# Substitutions in a nanobody designed against a fungal helicase

The target was a DNA 3'-5' helicase from Helotiales fungi, possibly a single domain of it.

Target sequence: MRSKASFRRRQRETTNDTRDLVHDAENTTSMLAIQGLVEKARYASGEVQKGIIQAGLQRHLYPFKPRQKRVDAIWHLVFKKEDLLLAAKISFGKSIIFQTAPLFCRGGIGLIIIPLDRIGQEQCIKIQRLPGARSVFINGGTDKTDALAQEIEMGAYTHLIMGPEIAAGWFRSIARNPSFKRRVSIIAIDELHLVAL

Starting nanobody: QVQLQESGGGLVQAGGSLRLSCAASERTDNVLIMGWFRQAPGREREFLAQINVDIGLTYYAESVKDRTTISRDNAKNTVYLEMNNLNADDTGIYFCAAKNFAGHGKGEYFDYWGQGTQVTVSS

Predicted starting complex, target first:
């Protein structure tokens, strides 16, 4: 019956390895180590997986304990990746979700569509301060060279921030690249410019 | 500061192959993209290949992509260049280079360079 190790590894509740993963996450020195633990926790319980997310947020990214709703949202993006997060409005207080979810996955990418340049610049600056984050803000003033496109396709950035016109225009061919698409952890769209009632 | 050391150069017969190594002095956390360039006598430095050492994505110059492979061994902080079917035009100094991505993408600009290793292809 137990002639192969793969069958034993499917009993998530019978090993100490899954409980040890949360302890390990709480003692990591970098987000790179957290990414390794996310990979190891693929088949762990949701409780263990969320513990890793909470540890990564609290130990490396923010000085405060994250709210459970934020942990749950990030957990869904990182571990339940059956569907890429659909475009949704960004509300106040939810920036942590798109700022951090890409950092939990090796090569993860957040595509953040913000129509107002000032707000896009502010998000880019905030994200650049996060350990392991590499953000770029692309606007009308950006020189949209083949070199920049190559950097994006090579995985140079964890976060790409742009307006909807650039996303639908110059960026469109990059966004359709299958290798790029597979790495996208979240697409976040801020439609605040549509509130002119 | 990252220091890059190339090795594996030397004399190679036409039709043969080269395998170059580039060891980085520290972990690649601050260095994400590593690449290879070459400079033939009297010519400008030429891009050959680059690799994202974290996730393994590669990009090759069109002129060499059909006979060139860039690879990595992260345990050794080392990147390799293999090139097959060499000819006299492949003679030159081969440089390893790396980009520092402290949050400020600089396009094609590489921040760190090795001293180079000579490859000579005899006919």
């Amino acid at each position: 019956m137990r002639s192969k190790a793969s069958f034993r590894r499917r009993q998530r509740e019978t090993t100490n390895d899954t409980r040890d993963l949360v302890h390990d996450a709480e003692n990591t020195t970098s987000m790179l180590a957290i990414q390794g633990l996310v990979e190891k926790a693929r088949y762990a319980s949701g409780e263990v997986q969320k513990g890793i997310i909470q540890a990564g947020l609290q130990r490396h990214l923010y000085p405060f304990k994250p709210r459970q709703k934020r942990v749950d949202a990030i957990w869904h993006l990182v571990f339940k990746k059956e569907d890429l997060l659909l475009a949704a409005k960004i509300s106040f207080g939810k920036s942590i979700i798109f700022q951090t979810a890409p950092l939990f996955c090796r090569g993860g990418i957040g595509l953040i569509i913000i129509p107002l340049d000032r707000i896009g610049q502010e998000q880019c600056i905030k994200i650049q301060r996060l350990p392991g984050a590499r953000s770029v803000f692309i606007n009308g003033g950006t020189d949209k060279t083949d070199a920049l496109a190559q950097e994006i396709e090579m995985g140079a950035y964890t976060h790409l921030i742009m307006g909807p016109e650039i996303a639908a225009g110059w960026f469109r061919s990059i966004a359709r690249n299958p290798s790029f698409k597979r790495r996208v952890s979240i697409i976040a769209i801020d439609e605040l410019h549509l509130v002119a009632l | 500061q990252v220091q890059l050391q190339e090795s594996g150069g030397g004399l190679v017969q036409a039709g043969g192959s080269l395998r170059l190594s580039c060891a980085a002095s520290e972990r690649t956390d601050n260095v994400l993209i590593m690449g290879w360039f070459r400079q033939a006598p009297g010519r400008e430095r030429e891009f050959l290949a680059q690799i994202n050492v974290d996730i393994g994505l590669t990009y090759y110059a069109e002129s060499v992509k059909d006979r060139t492979t860039i690879s990595r061994d992260n345990a050794k902080n080392t990147v390799y260049l293999e090139m097959n079917n060499l000819n006299a035009d492949d003679t030159g100094i081969y440089f390893c280079a790396a980009k520092n991505f402290a949050g400020h993408g600089k396009g094609e600009y590489f921040d760190y360079w090795g001293q180079g290793t000579q490859v000579t292809v005899s006919s």

Numbering runs sequentially along each chain, without an antibody scheme. All structures and binding verdicts here came from computation rather than experiment.

The site centred on the target's helical Gln150, Glu151 and Met154, with neighbouring loops and the strand residue Arg134. The binder's Ile33, Gln50 and Leu57 surrounded Met154, while its Asn52 hydrogen-bonded to the backbone there and its Lys99 formed a salt bridge with Glu151. Each mutant was built from and compared with the best design so far, called the reference.

## L57I and G107P

By the model's reckoning, the L57I/G107P mutant bound far more weakly than the reference. Leu57 in CDR2 had rested against target Met154 and Arg183, whereas the binder's Gly107 in CDR3 had no stable contact. No reliable pose emerged; proline may have constrained the loop, but neither substitution was isolated.

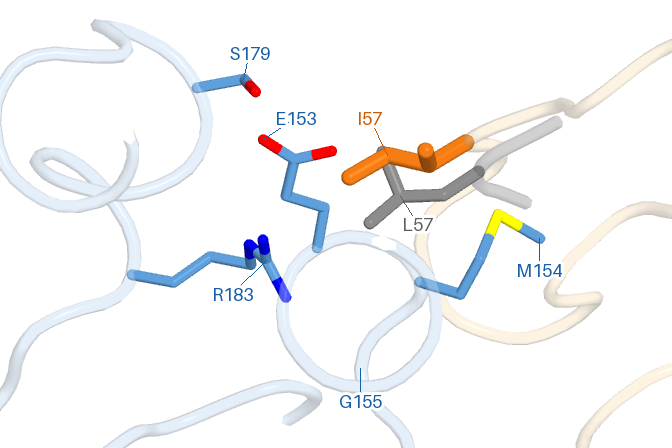
L57I near target Met154 and Arg183, with the old side chain gray, the new one orange and target residues blue. Only one of the repeated predictions is pictured each time, with dashes for its possible hydrogen bonds; only those that persist from model to model count as bonds in the text.

## D54M, I55T and Y59H

The predicted effect of D54M, I55T and Y59H on target engagement was a large reduction. In CDR2, Asp54 had paired with target Arg106, Ile55 had packed beside it, and Tyr59 had hydrogen-bonded to target Gln150. Removing a charge and nonpolar surface together may explain why the mutant could not be placed confidently.

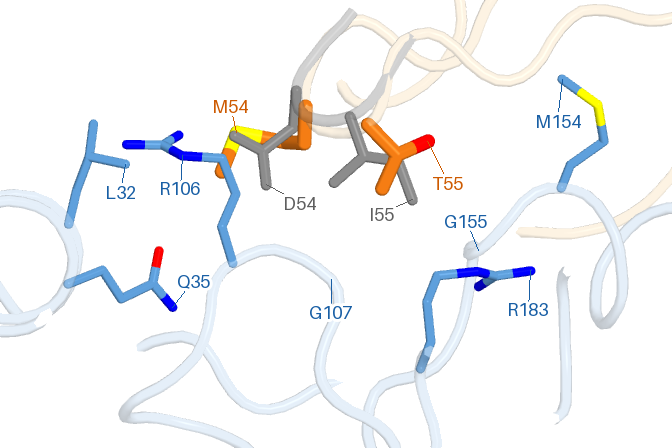
I55T and D54M, laid onto the earlier pose, near target Arg106 and Arg183.

## L32V

As far as predicted binding went, L32V was beneficial, and the mutant became the reference. The smaller valine kept this CDR1 position against target Arg134 but gave up Ala156. The binder's Arg27 and Asp29 gained packing on target Leu32 and Gly132, respectively, suggesting that the loop settled closer, although Arg27 also approached the like-charged target Arg106.

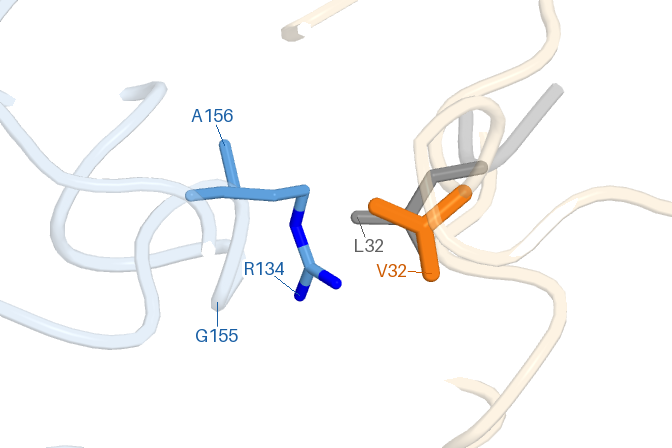
L32V beside target Arg134 and Ala156.

## G107A

Predicted affinity following G107A turned out far lower. The binder's Gly107 had only grazed target Glu151, yet adding a methyl group left no dependable pose. In this background, CDR3 may have needed glycine's backbone freedom.

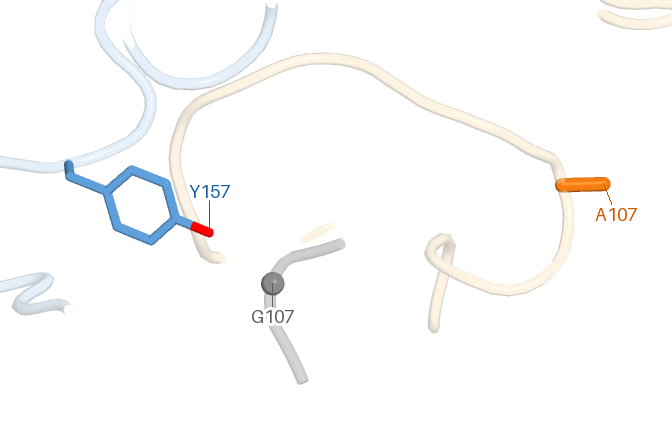
G107A, laid onto the earlier pose, near target Tyr157.

## D54T, Y59W and Y109F

With D54T, Y59W and Y109F, the modelled complex weakened greatly, and its pose became uncertain. Asp54 had by now only brushed target Arg106, Tyr59 had leaned on target Gln150, and Tyr109 had lacked steady contacts. Tryptophan's bulk was one possible cause.

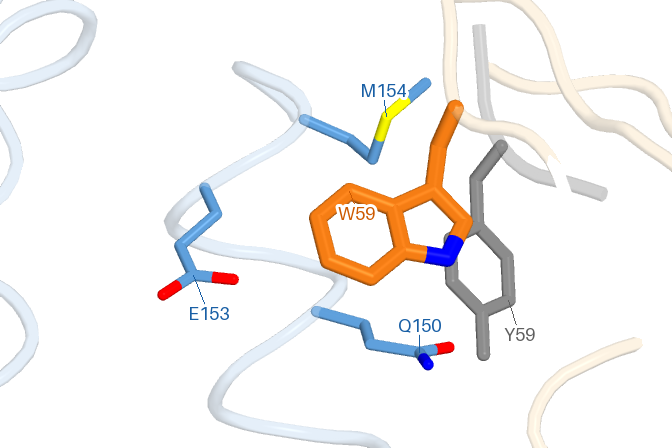
Y59W near target Gln150 and Met154.

## D29E and Y109K

Carrying D29E and Y109K, the binder improved in predicted binding and became the reference. Glu29 kept aspartate's hydrogen bonds to target Gly132 and Arg134, and its longer side chain also reached target Leu32. Lys109, like the tyrosine, made no lasting contact, though its contribution could not be excluded.

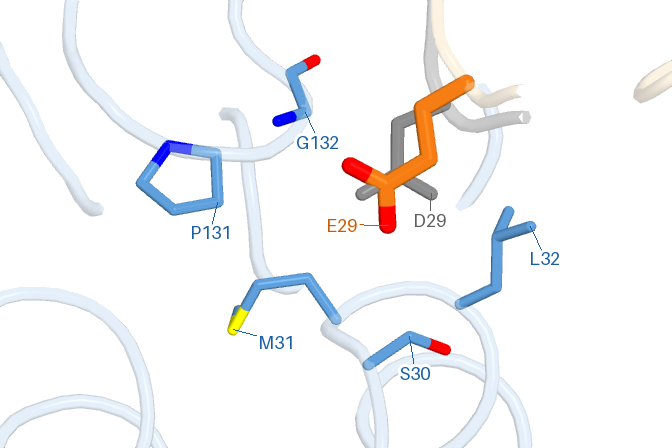
D29E beside target Leu32 and Gly132.

## E29S and A102G

The model judged the E29S/A102G mutant about as good a binder as the reference, which was retained. Ser29 preserved glutamate's hydrogen bonds without reaching target Leu32, so negative charge seemed dispensable here. Gly102 skimmed target Gln128 as alanine had, and the binder's Tyr59 lost its hydrogen bond to Gln150.

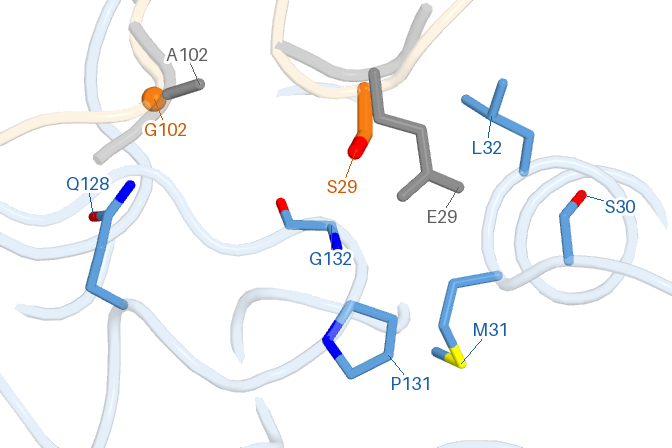
E29S and A102G near target Gly132 and Gln128.

## E29L, F101L and E108G

With E29L, F101L and E108G, predicted engagement was comparable, and the reference stood. Leu29 traded its hydrogen bond to target Gly132 for packing on Pro131. Leu101 kept phenylalanine's contacts with target Ala156 and Tyr157 but lost Gln128 and Arg134. Gly108 still bonded to target Glu151 through its backbone, which requires no side chain.

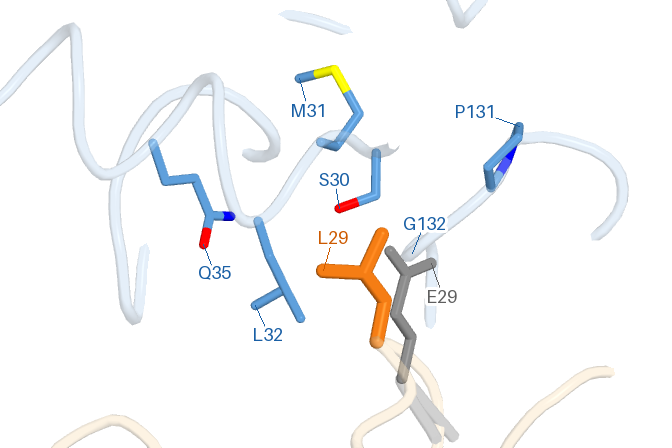
E29L beside target Leu32, Pro131 and Gly132.

## I33S

For predicted binding, I33S was severely detrimental. Ile33 in CDR1 had packed against target Met154 and Ala156, a nonpolar patch that small, polar serine no longer held. The binder's Glu29 and Phe101 also lost contacts, suggesting that isoleucine supported the surrounding interface.

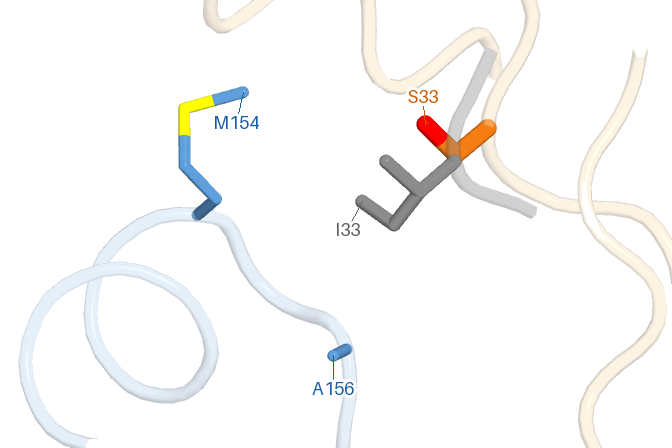
I33S facing target Met154 and Ala156.

## L57V, G103R and E108F

Computed affinity after L57V, G103R and E108F was essentially unchanged, so none was kept. Valine still covered target Met154, and Arg103 lost glycine's faint contact with target Gln128. Phe108 exchanged a backbone hydrogen bond for packing on target Glu151 and Tyr157, perhaps offsetting the binder's Phe101 leaving Ala156.

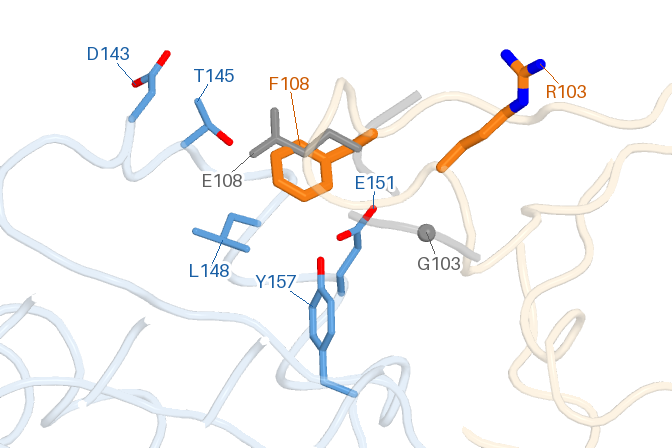
E108F and G103R with target Leu148, Glu151 and Tyr157.

## I55Y and G105N

Owing to I55Y and G105N, the predicted complex weakened. Tyr55 gained a backbone hydrogen bond to target Arg106 but lost isoleucine's packing on Arg183, while Asn105 shed glycine's light contacts. The binder's Glu29 lost packing and its Arg72 neared the like-charged Arg106, hinting at an unfavorable shift.

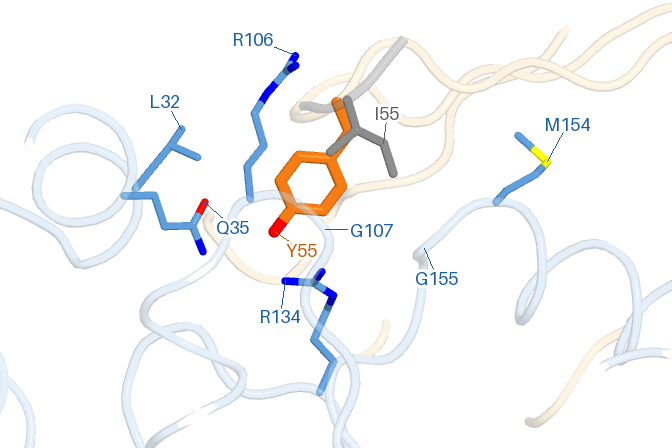
I55Y beside target Arg106 and Gly107.

## N52I and F101W

Carrying N52I and F101W, the binder was greatly impaired in predicted binding and lacked a credible pose. Isoleucine's side chain could not replace Asn52's hydrogen bonds to the backbone of target Met154 and Gly155. Tryptophan might also have crowded Phe101's place among target Arg134, Ala156 and Tyr157.

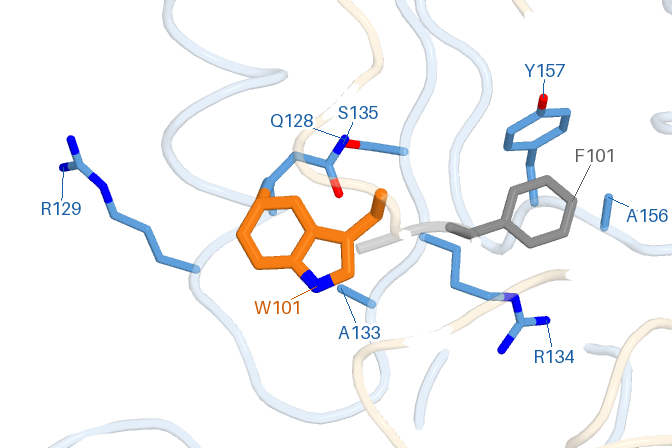
F101W among target Arg134, Ala156 and Tyr157.

## Q50Y, Y59T and K99Y

By the model's estimate, Q50Y, Y59T and K99Y made a far weaker binder. Positions 50 and 59 were left with only glancing contacts on target Gln150 and Met154. Uncharged Tyr99 could not reproduce lysine's salt bridge to target Glu151, so several losses probably combined.

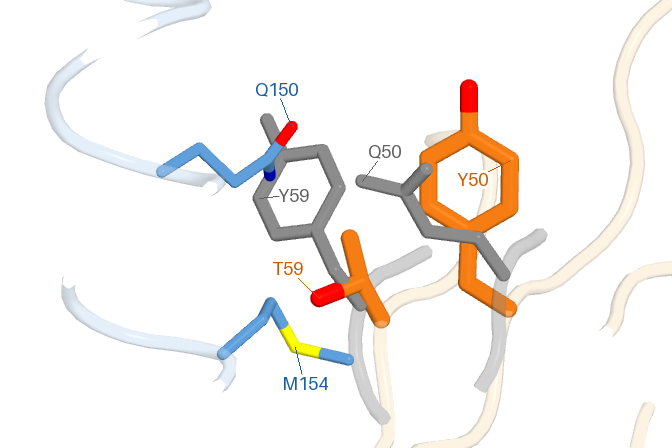
Y59T and Q50Y near target Gln150 and Met154.

## N30T, I51Y and G105N

N30T, I51Y and G105N sharply reduced predicted engagement. All three positions had only marginal target contact before and after. However, the binder's Glu29 lost its backbone bond to Arg134 and its Ile33 left Ala156, suggesting indirect effects on loop placement.

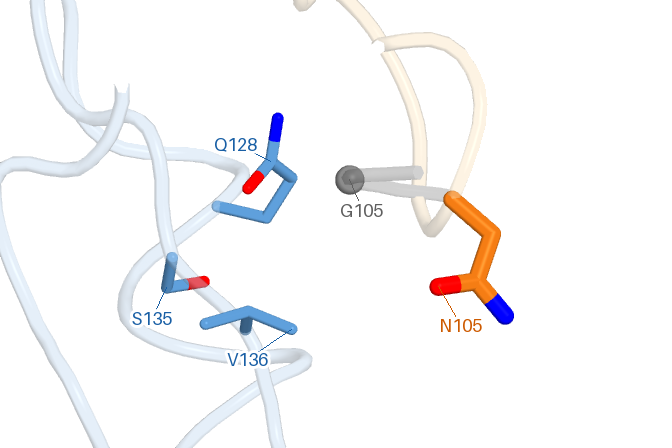
G105N near target Gln128, Ser135 and Val136.

## R27K, Q50R and E108T

In terms of predicted binding, R27K, Q50R and E108T were detrimental. Lys27 escaped arginine's closeness to target Arg106 and packed on target Leu32, while Arg50 added a hydrogen bond to target Gln150. These gains were apparently outweighed as the backbone bonds from binder positions 108 and 29 to Glu151 and Arg134 disappeared.

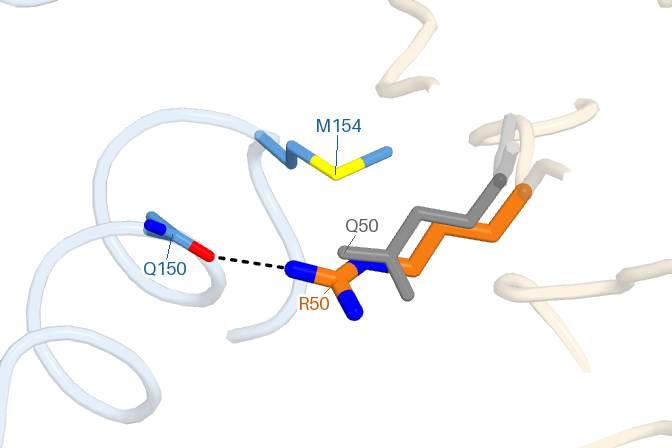
Q50R beside target Gln150 and Met154.

## R27L and L57F

Expected affinity following R27L and L57F was much lower. Leu27 removed the like-charge pairing with target Arg106 but found no steady contact, and the larger Phe57 reached target Arg183 as well as Met154. The binder's Glu29 lost hold of target Leu32 and Arg134, possibly the costlier change.

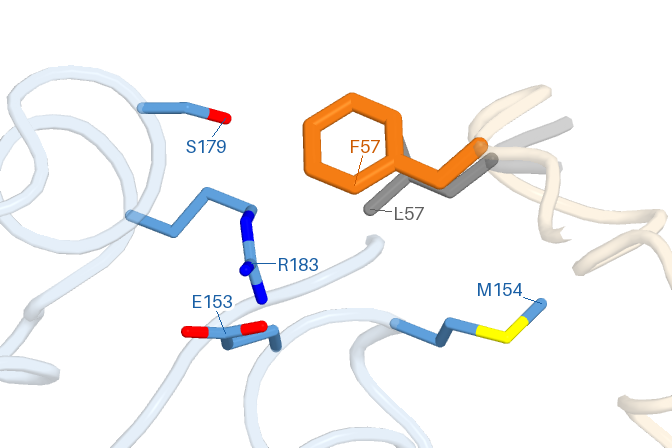
L57F near target Met154 and Arg183.

## G107A, E108G and F110W

With G107A, E108G and F110W, the modelled complex strengthened, giving a new reference. Ala107 packed on the target's nonpolar Ala147 and Leu148, Gly108 retained the backbone bond to Glu151, and position 110 still had no stable contact. G107A alone had been harmful in an earlier background; a neighbouring glycine may have restored flexibility, though this was not tested separately.

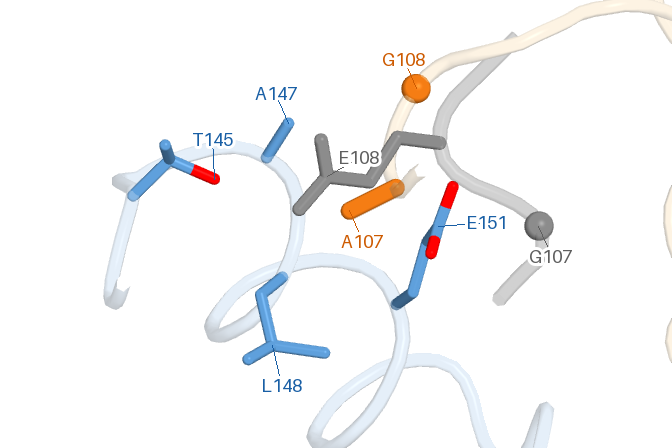
G107A and E108G near target Ala147, Leu148 and Glu151, with the old binder laid onto the new pose.

## I51Y

Carrying I51Y, the binder was impaired in predicted binding. Both isoleucine and tyrosine only brushed target Met154. The binder's Tyr59 regained its hydrogen bond to Gln150 while Phe101 lost its bond to Gln128, so the bulky ring probably acted indirectly.

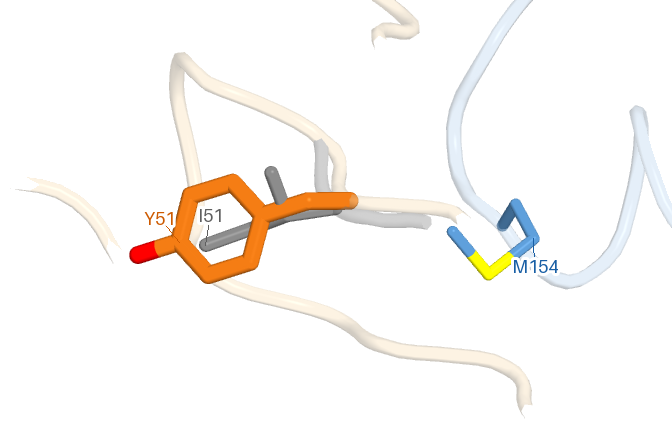
I51Y near target Met154.

## The final design and the target's preferences

The best design carried D29E, L32V, G107A, E108G, Y109K and F110W. It was predicted to bind far better than the start, with a confidently modelled interface.

Final nanobody: QVQLQESGGGLVQAGGSLRLSCAASERTENVVIMGWFRQAPGREREFLAQINVDIGLTYYAESVKDRTTISRDNAKNTVYLEMNNLNADDTGIYFCAAKNFAGHGKAGKWDYWGQGTQVTVSS

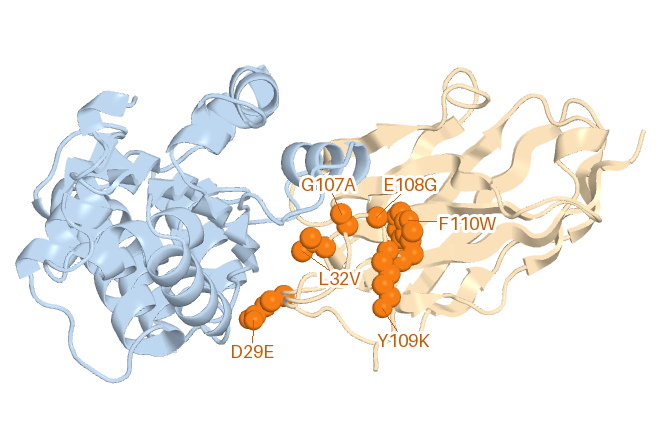
The final complex, with the target pale blue, the binder pale orange and side chains differing from the start as orange spheres.

The predictions favored nonpolar cover for target Met154 and Ala156: isoleucine at binder position 33, leucine or valine at 57, and phenylalanine or leucine at 101. Valine suited position 32 against target Arg134. Position 29 accepted varied side chains, but every mutant that lost its backbone bond to Arg134 fared worse.

The binder's Asn52 on the target backbone, Lys99 opposite Glu151, Ile55 against Arg106 and Tyr59 over Gln150 appeared worth keeping, although each was only replaced in combination. Alanine at binder position 107 was favored only in the later background that included Gly108.

The predictions argued against serine at binder position 33, tyrosine at 51 and, less certainly, larger aromatics at 55, 57, 59 and 101. They favored preserving the fit of all three loops over adding a contact at that fit's expense.